# Redesigning a minibinder against RutR, step by step

The target is RutR, a TetR-family transcriptional regulator of pyrimidine catabolism from Gammaproteobacteria.

Target sequence: MAERAGVSKTNLLYYYPSKEALYVAVLQQILAIWLAPLKAFREDISPLVAIREYIRLKLEVSRDHPQASKLFCLEMLQGAPLLMGELTGDLKALVDEKSAIVSGWIDRGKLAPVDPQHLIFMIWATTQHYADFATQVEAVTGATLQDAAFFEQTVDNVQRMIIEGIRVR

Starting binder sequence: MRIVRQWFEDDKEYVILYDDESGQYIKFIQRGNEVVMFVSDDEDDDGTELADPDMDEYQYLLLAGSLKELAKN

Structure prediction before any mutation:
């Protein structure tokens, strides 16, 4: 297209005309990765199995994408000036769908009564902490989720504490 | 998106990414907390600097880290 008469055509078509455009595109990809584990909630599996798996998947995202998690967190702390449409759209729709699944489990006596949105927020807050505040985690423990033993410890502890709060007794 | 090249020279990290969605290369150089980014349609060309004098240095650092993480598949 641009190689006429030996002249190189650089910068002819830039998909990202500015840093903000690239920043927004990256935030949208991060949101997709961040929401993907929640899509694993299904009506047809044991709620405790589903929630244990969800927690592990969220911690894997925190382990594998800590810089991305921090970037998303920074956007949220600023009031989501660039992502509000996604929060009120796709994120809200997915949370509503999965909250209905949790409500169904509670109604069938498979989970102890809990507000489904608060359960989801608790899982987000506890799992994302290890990425968003990895500096604090490392200062206190000497480790991050990059340490395989610490990762498995974290999964076990977060799963146990949340599951014990919601299992039927 | 995928990492095409990544290397260290002196105290700088150089990264060239290929973004399948745009068909373009994203290139950056990082020294500590300072990051300079470029976009090019050619792996060997320096391209155009993505300059935004109002963007926070920390946002740049996280953006570079996020791009590297997104490229790891």
């Amino acid at each position: 297209m641009a190689e006429r008469a030996g002249v190189s055509k650089t910068n002819l078509l830039y998909y990202y005309p500015s840093k903000e455009a690239l920043y927004v595109a990256v935030l949208q990809q991060i949101l997709a990765i961040w929401l993907a584990p929640l899509k694993a909630f299904r009506e047809d599996i044991s709620p405790l199995v589903a929630i244990r798996e969800y927690i592990r998947l969220k911690l894997e995202v925190s382990r594998d994408h800590p810089q991305a998690s921090k970037l998303f967190c920074l956007e949220m702390l600023q009031g989501a000036p660039l992502l509000m449409g996604e929060l009120t759209g796709d994120l809200k729709a997915l949370v509503d769908e999965k909250s209905a699944i949790v409500s169904g489990w509670i109604d069938r006596g498979k989970l102890a009564p809990v507000d489904p949105q608060h359960l989801i927020f608790m899982i987000w807050a506890t799992t994302q902490h290890y990425a968003d505040f990895a500096t604090q985690v490392e200062a206190v423990t000497g480790a991050t989720l990059q340490d395989a033993a610490f990762f498995e410890q974290t999964v076990d502890n977060v799963q146990r504490m949340i599951i014990e709060g919601i299992r039927v007794r | 998106m995928r990492i095409v090249r990544q290397w260290f020279e002196d105290d700088k990290e150089y990264v060239i990414l290929y973004d399948d969605e745009s068909g373009q290369y994203i290139k950056f150089i990082q020294r500590g907390n300072e990051v300079v980014m470029f976009v090019s349609d050619d792996e060997d060309d320096d391209g155009t600097e993505l300059a935004d004098p109002d963007m926070d240095e920390y946002q740049y650092l996280l953006l570079a880290g996020s791009l590297k993480e997104l490229a790891k598949n």

Every structure and change in binding described here is a computer prediction, not a lab measurement.

## Step 1: Q24H and M37L

Should we prioritize a binder carrying Q24H and M37L? There is no particular reason to: predicted binding is about the same, so we keep the starting design.

Both positions lie on the binder's strands. Q24 hydrogen-bonds to the backbone of target L13, while histidine instead rests against target L12 and Y15. M37 only grazes target L22, and leucine meets target K19. The exchanges appear to balance out.

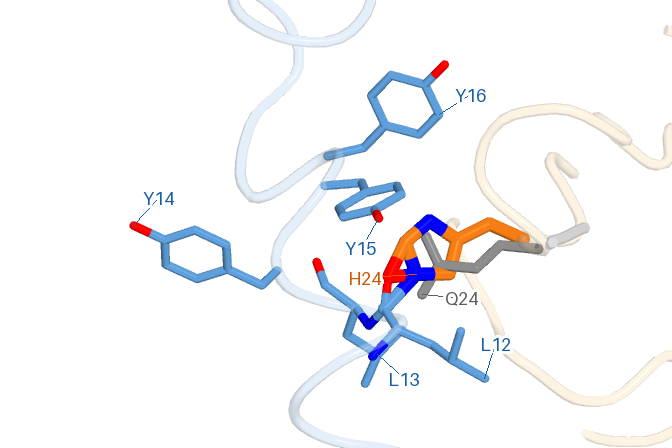
Q24H beside target L12 through Y16, with the old side chain in gray, the new one in orange and target residues in blue. Here and below, any dashes link polar atoms that lie close in one sampled model; some don't hold up in repeat predictions, and the text doesn't count them.

## Step 2: M55F

If we introduce M55F, should we expect the binder to improve? No, expect no meaningful change. The starting design stays.

In a binder loop, M55 lies against target K19 and Y23. Phenylalanine keeps Y23 and trades K19 for E20, while binder I26 and L50 settle against target L22. In this setting, one hydrophobic side chain seems about as good as the other.

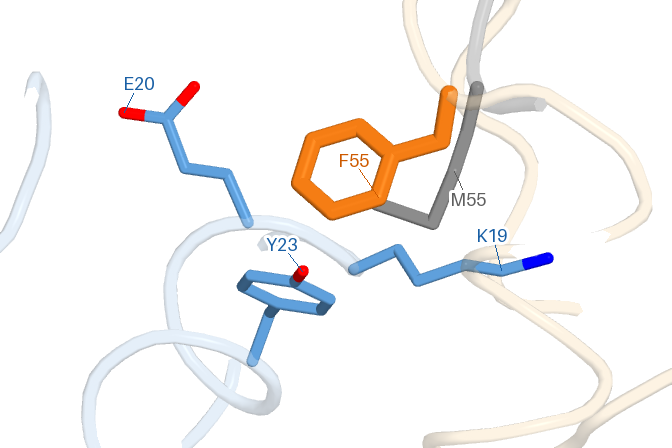
M55F with target K19, E20 and Y23.

## Step 3: S22T and L50E

Does a variant with S22T and L50E gain or lose affinity? It is predicted to lose affinity, so both loop mutations are dropped.

S22T moves a contact from target Y15 to Y16. Binder L50 brushes target Y16, S18, K19 and L22, whereas glutamate leans on K19. Opposite charges might look attractive, but the binder shifts and its D52 loses contact with that lysine. The two acids may compete, although S22T could also be responsible.

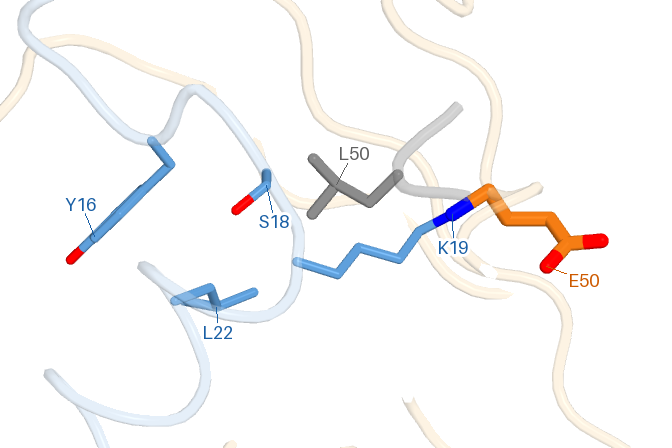
L50E among target Y16, S18, K19 and L22.

## Step 4: T48V and Y60A

Do T48V and Y60A damage binding? They don't: predicted binding improves, and this becomes the best design so far.

In a binder loop, T48 touches target Y14. Valine, similar in size but nonpolar, sits against target L12 and L13, a natural match for leucines. On the binder's helix, Y60A gives up packing and a hydrogen bond with target K19, which binder M37 now reaches. Binder I26 also gains target L22, and binder V39 gains target L12. Removing the tyrosine may let the strands settle closer, but neither mutation can take sole credit.

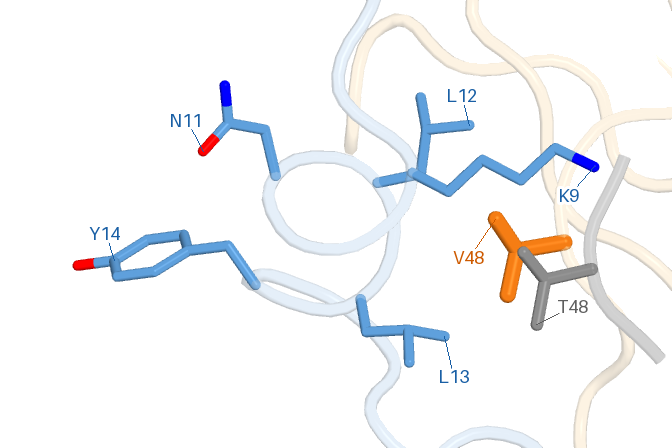
T48V near target L12, L13 and Y14.

## Step 5: S40T and G47S

Is the variant with S40T and G47S better, worse or tied? It is predicted to be far worse, so we stay with the step 4 design.

Binder S40, on a strand, and G47, in a loop, both skim target L12, and neither replacement holds a steady contact. Binder D19, E21 and Q24 also lose contacts with target Y16, Y15 and L12, respectively. Added bulk or the loss of glycine's flexibility may distort this edge of the interface.

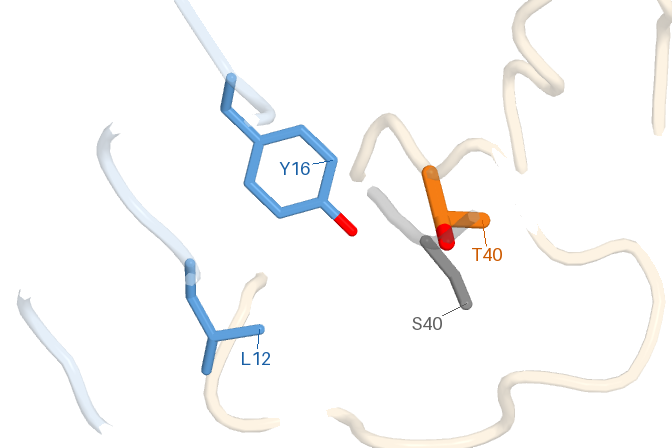
S40T with target L12 and Y16.

## Step 6: M37F and S66Y

Would M37F and S66Y hurt the binder's grip? Yes, modelled binding weakens sharply, and neither is kept.

Binder position 37 touches target K19 either way. On the helix, S66 hydrogen-bonds to the backbone of target Q67 and A68. Tyrosine replaces those bonds with one to target Q29 and spreads over V26, I30, A68 and L71, but binder L67 loses target L22 and V26. The large ring may wedge the helix away, though M37F could contribute too.

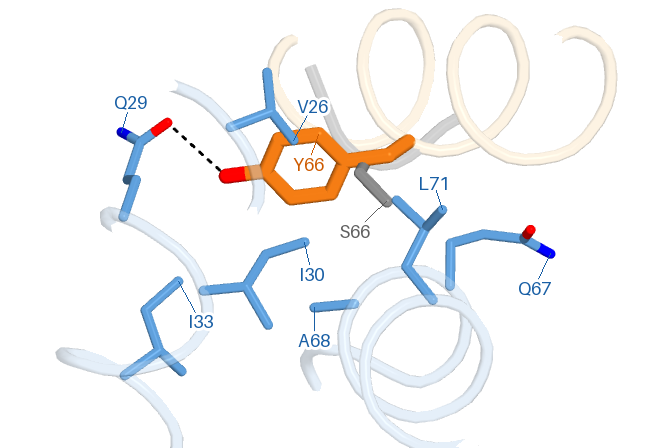
S66Y among target V26, Q29, I30, Q67, A68 and L71.

## Step 7: D52R

Does D52R deserve a place among the binders we make? No, deprioritize it: predicted binding falls steeply.

The binder's loop residue D52 sits near the like charge of target E20, but it also hydrogen-bonds to that residue's backbone and touches target K19. Arginine keeps only the K19 contact, and binder D19, Q24 and M37 lose contacts too. The likely problem is that arginine cannot accept a backbone hydrogen bond as aspartate does, and it puts positive charge beside a lysine.

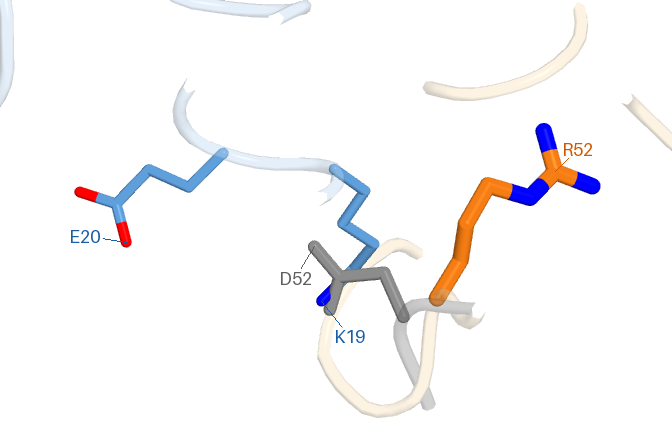
D52R beside target K19 and E20.

## Step 8: M55F on the step 4 design

Should we expect an improvement from M55F with T48V and Y60A in place? Yes, an improvement is predicted, making this the best design so far.

Phenylalanine now keeps both of methionine's partners, target K19 and Y23, and adds E20. New hydrogen bonds join the backbone of binder L50 to target K19, and binder Q59 to target Y23. The same mutation is neutral in step 2, so its value depends on its surroundings. Perhaps removing binder Y60 gives the ring room to settle.

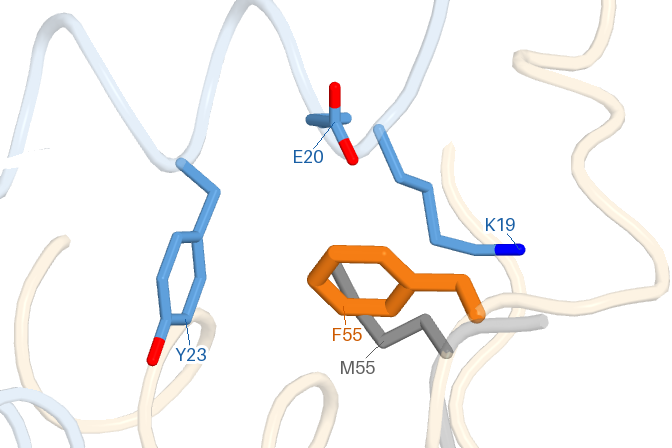
M55F in the step 4 design, with target K19, E20 and Y23.

## Step 9: E21V and Q59M

Is affinity gained or lost with E21V and Q59M? The prediction is a large loss, and we discard the pair.

Binder E21, in a loop, lies against target Y15 and hydrogen-bonds to it. Binder Q59, on the helix, hydrogen-bonds to target Y23 and Q78. Nonpolar replacements are ill suited to those bonds, a plausible cause. The variant cannot be placed reliably on the target, so its new contacts are unknown.

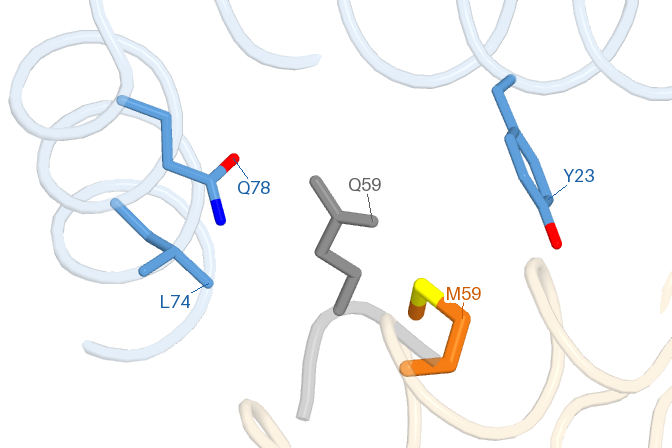
Q59M with target Y23, L74 and Q78.

## Step 10: Q59M and S66V

Does Q59M damage binding when paired with S66V? It doesn't: computed binding is about level, and the step 8 design stays.

Methionine still touches target Y23 but loses glutamine's hydrogen bonds. Valine trades serine's backbone bonds for a seat among target V26, Q67, A68 and L71, a largely nonpolar patch. Both mutations may be neutral, or they may cancel. The result casts suspicion on E21V in step 9 without proving it responsible.

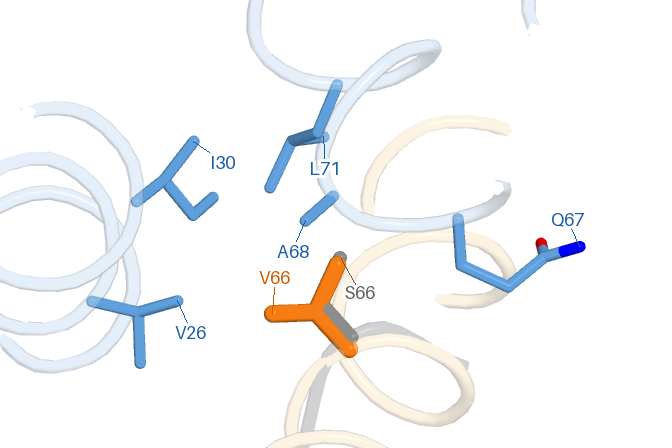
S66V among target V26, I30, Q67, A68 and L71.

## Step 11: V39S, D41L and E69P

Do V39S, D41L and E69P come out better, worse or tied? Far worse in the prediction, so none carries forward.

Binder V39, on a strand, and D41, in a loop, both contact target L12. Binder E69 lies along target H65, P66 and Q67 and hydrogen-bonds to the backbone of Q67 and A68. No dependable bound arrangement emerges for the variant. Serine may be too small and polar for L12, and proline probably disturbs the helix while removing glutamate's bonds.

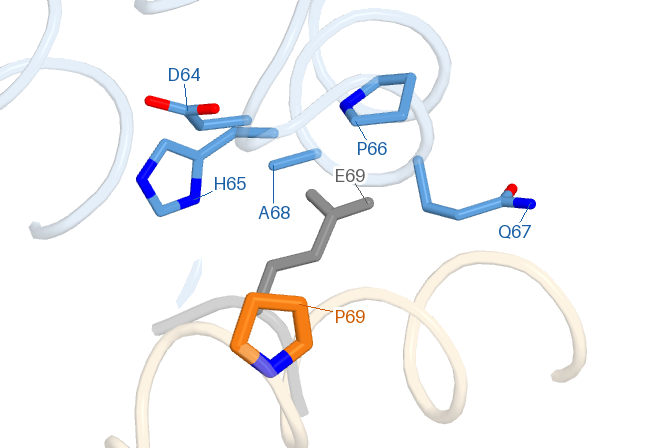
E69P alongside target D64 through A68.

## Step 12: L50H, Q59W and L62H

Would L50H, Q59W and L62H loosen the binder's hold? Yes, binding is expected to weaken greatly, and we keep the step 8 design.

Binder L50 rests on target S18 and K19, and binder L62 on target K70 and L71. Histidine is a more polar, less pliable substitute at both, while tryptophan puts a bulky ring where Q59 bonds to target Y23 and Q78. Any of these could hurt, and the variant's placement is too uncertain to tell which.

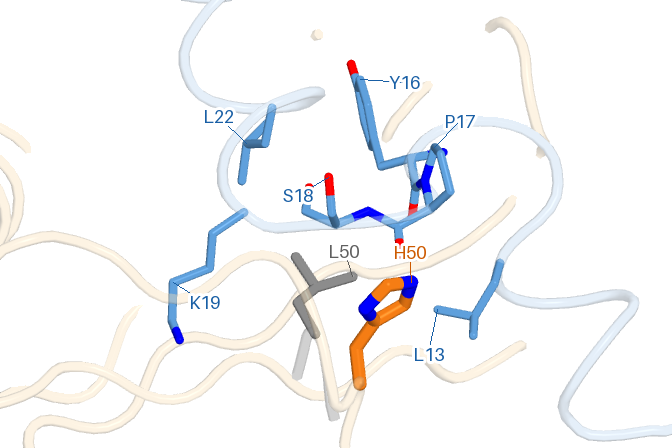
L50H laid onto the earlier design's pose, near target Y16, S18, K19 and L22.

## Step 13: D46P, G65L and S66V

Is the combination of D46P, G65L and S66V worth prioritizing? Yes, predicted binding rises, and it becomes the best design so far.

On the binder's helix, leucine lies against target Q67, which G65 hardly reaches. V66 again exchanges serine's backbone bonds for contact with target V26, Q67, A68 and L71, although binder L67 and L70 lose some packing. Loop position 46 has no steady contact before or after, but proline may stiffen the loop, and binder Q24 and D41 now hydrogen-bond to target Y14. The credit belongs to the combination.

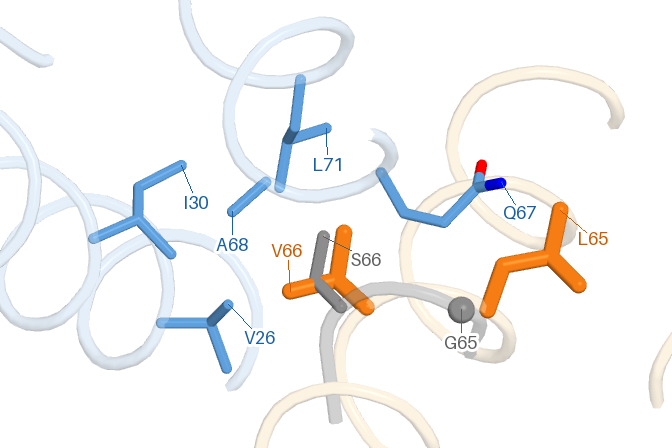
S66V and G65L with target V26, I30, Q67, A68 and L71.

## Step 14: V48F and L65Q

If we add V48F and L65Q, should the binder improve? No, expect a decline. Neither is kept.

Glutamine at binder position 65 still touches target Q67. Phenylalanine, however, loses V48's contacts with target L12 and L13 and finds no steady replacement, while binder D19, Q24 and V39 lose contacts as well. The ring may be too large for this spot, though L65Q could share the blame.

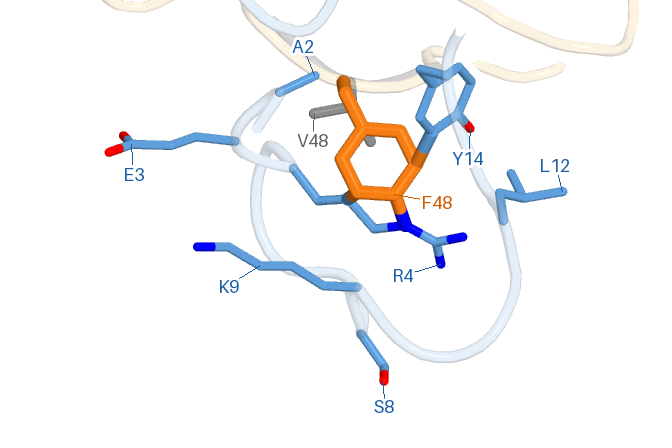
V48F near target S8, K9, L12 and Y14.

## Step 15: E49V

Does E49V gain or lose affinity relative to the best design so far? It loses a great deal of predicted affinity and is set aside.

The binder's loop residue E49 only brushes target L13, and valine makes no steady contact, so direct contacts don't explain the drop. The effect may run through the loop's shape: binder Q24 and D41 lose their hydrogen bonds to target Y14, and binder V39 leaves target L12.

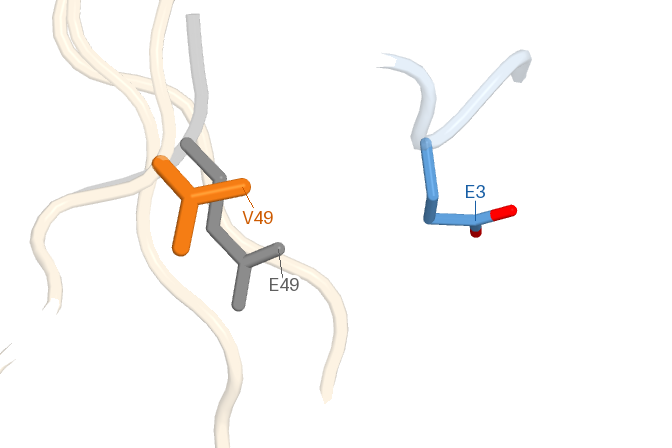
E49V with target E3.

## Step 16: F55W

Does F55W harm binding? It does: modelled binding suffers badly, so phenylalanine stays.

Tryptophan touches the same target residues, K19, E20 and Y23, but contacts rearrange farther away. Binder Q24 swaps its hydrogen bonds with target L12 and Y14 for one to the Y15 backbone, and binder D19 stops resting on target Y16. The larger ring may nudge the binder out of alignment.

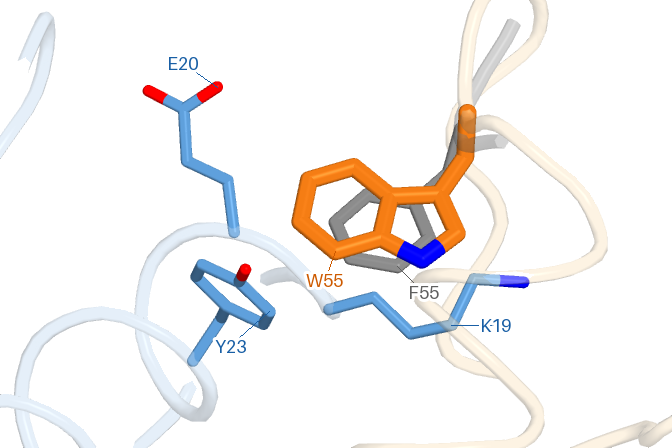
F55W against target K19, E20 and Y23.

## The final design

The best design overall comes from step 13. It carries D46P, T48V, M55F, Y60A, G65L and S66V, and is predicted to bind far better than the start, with a confidently modelled interface.

Final sequence: MRIVRQWFEDDKEYVILYDDESGQYIKFIQRGNEVVMFVSDDEDDPGVELADPDFDEYQALLLALVLKELAKN

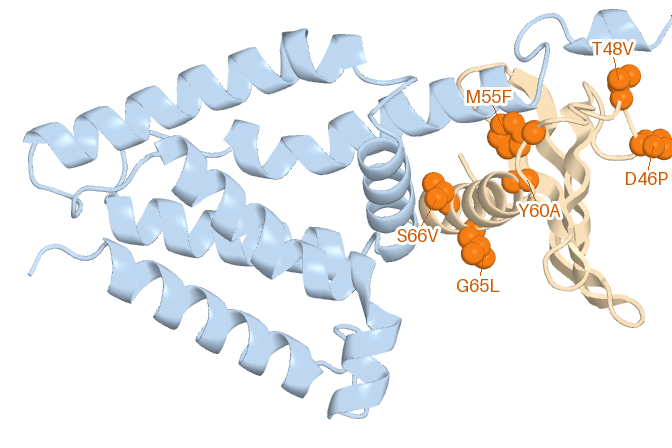
The final complex, with the target in pale blue, the binder in pale orange and side chains that differ from the start as orange spheres.

## What RutR wants from a binder

The predictions favor nonpolar side chains of the right size. Binder V39 and V48 cover the target's L12 and L13 patch, binder L50 lies over target K19 and L22, and binder F55 meets target Y23, helping once T48V and Y60A are present. On the binder's helix, L62, L63, L65 and V66 cover the surface around target V26, Q67 and L71.

They also favor keeping the surrounding hydrogen bonds. Binder D19, E21, Q24 and D41 engage the target's tyrosines Y14 to Y16, and binder D52 and E69 offer acidic side chains to the target's backbone. Binder Q59 links target Y23 and Q78, though methionine is tolerated alongside S66V.

The predictions argue against tryptophan at binder position 55, arginine at 52 and valine at 49. Less certainly, because these come with other mutations, they disfavor large rings at 48 and 66, polar residues at 50, valine at 21 and proline at 69. Treat binder positions 40 to 49 with care, since even residues that scarcely reach RutR may position the ones that do.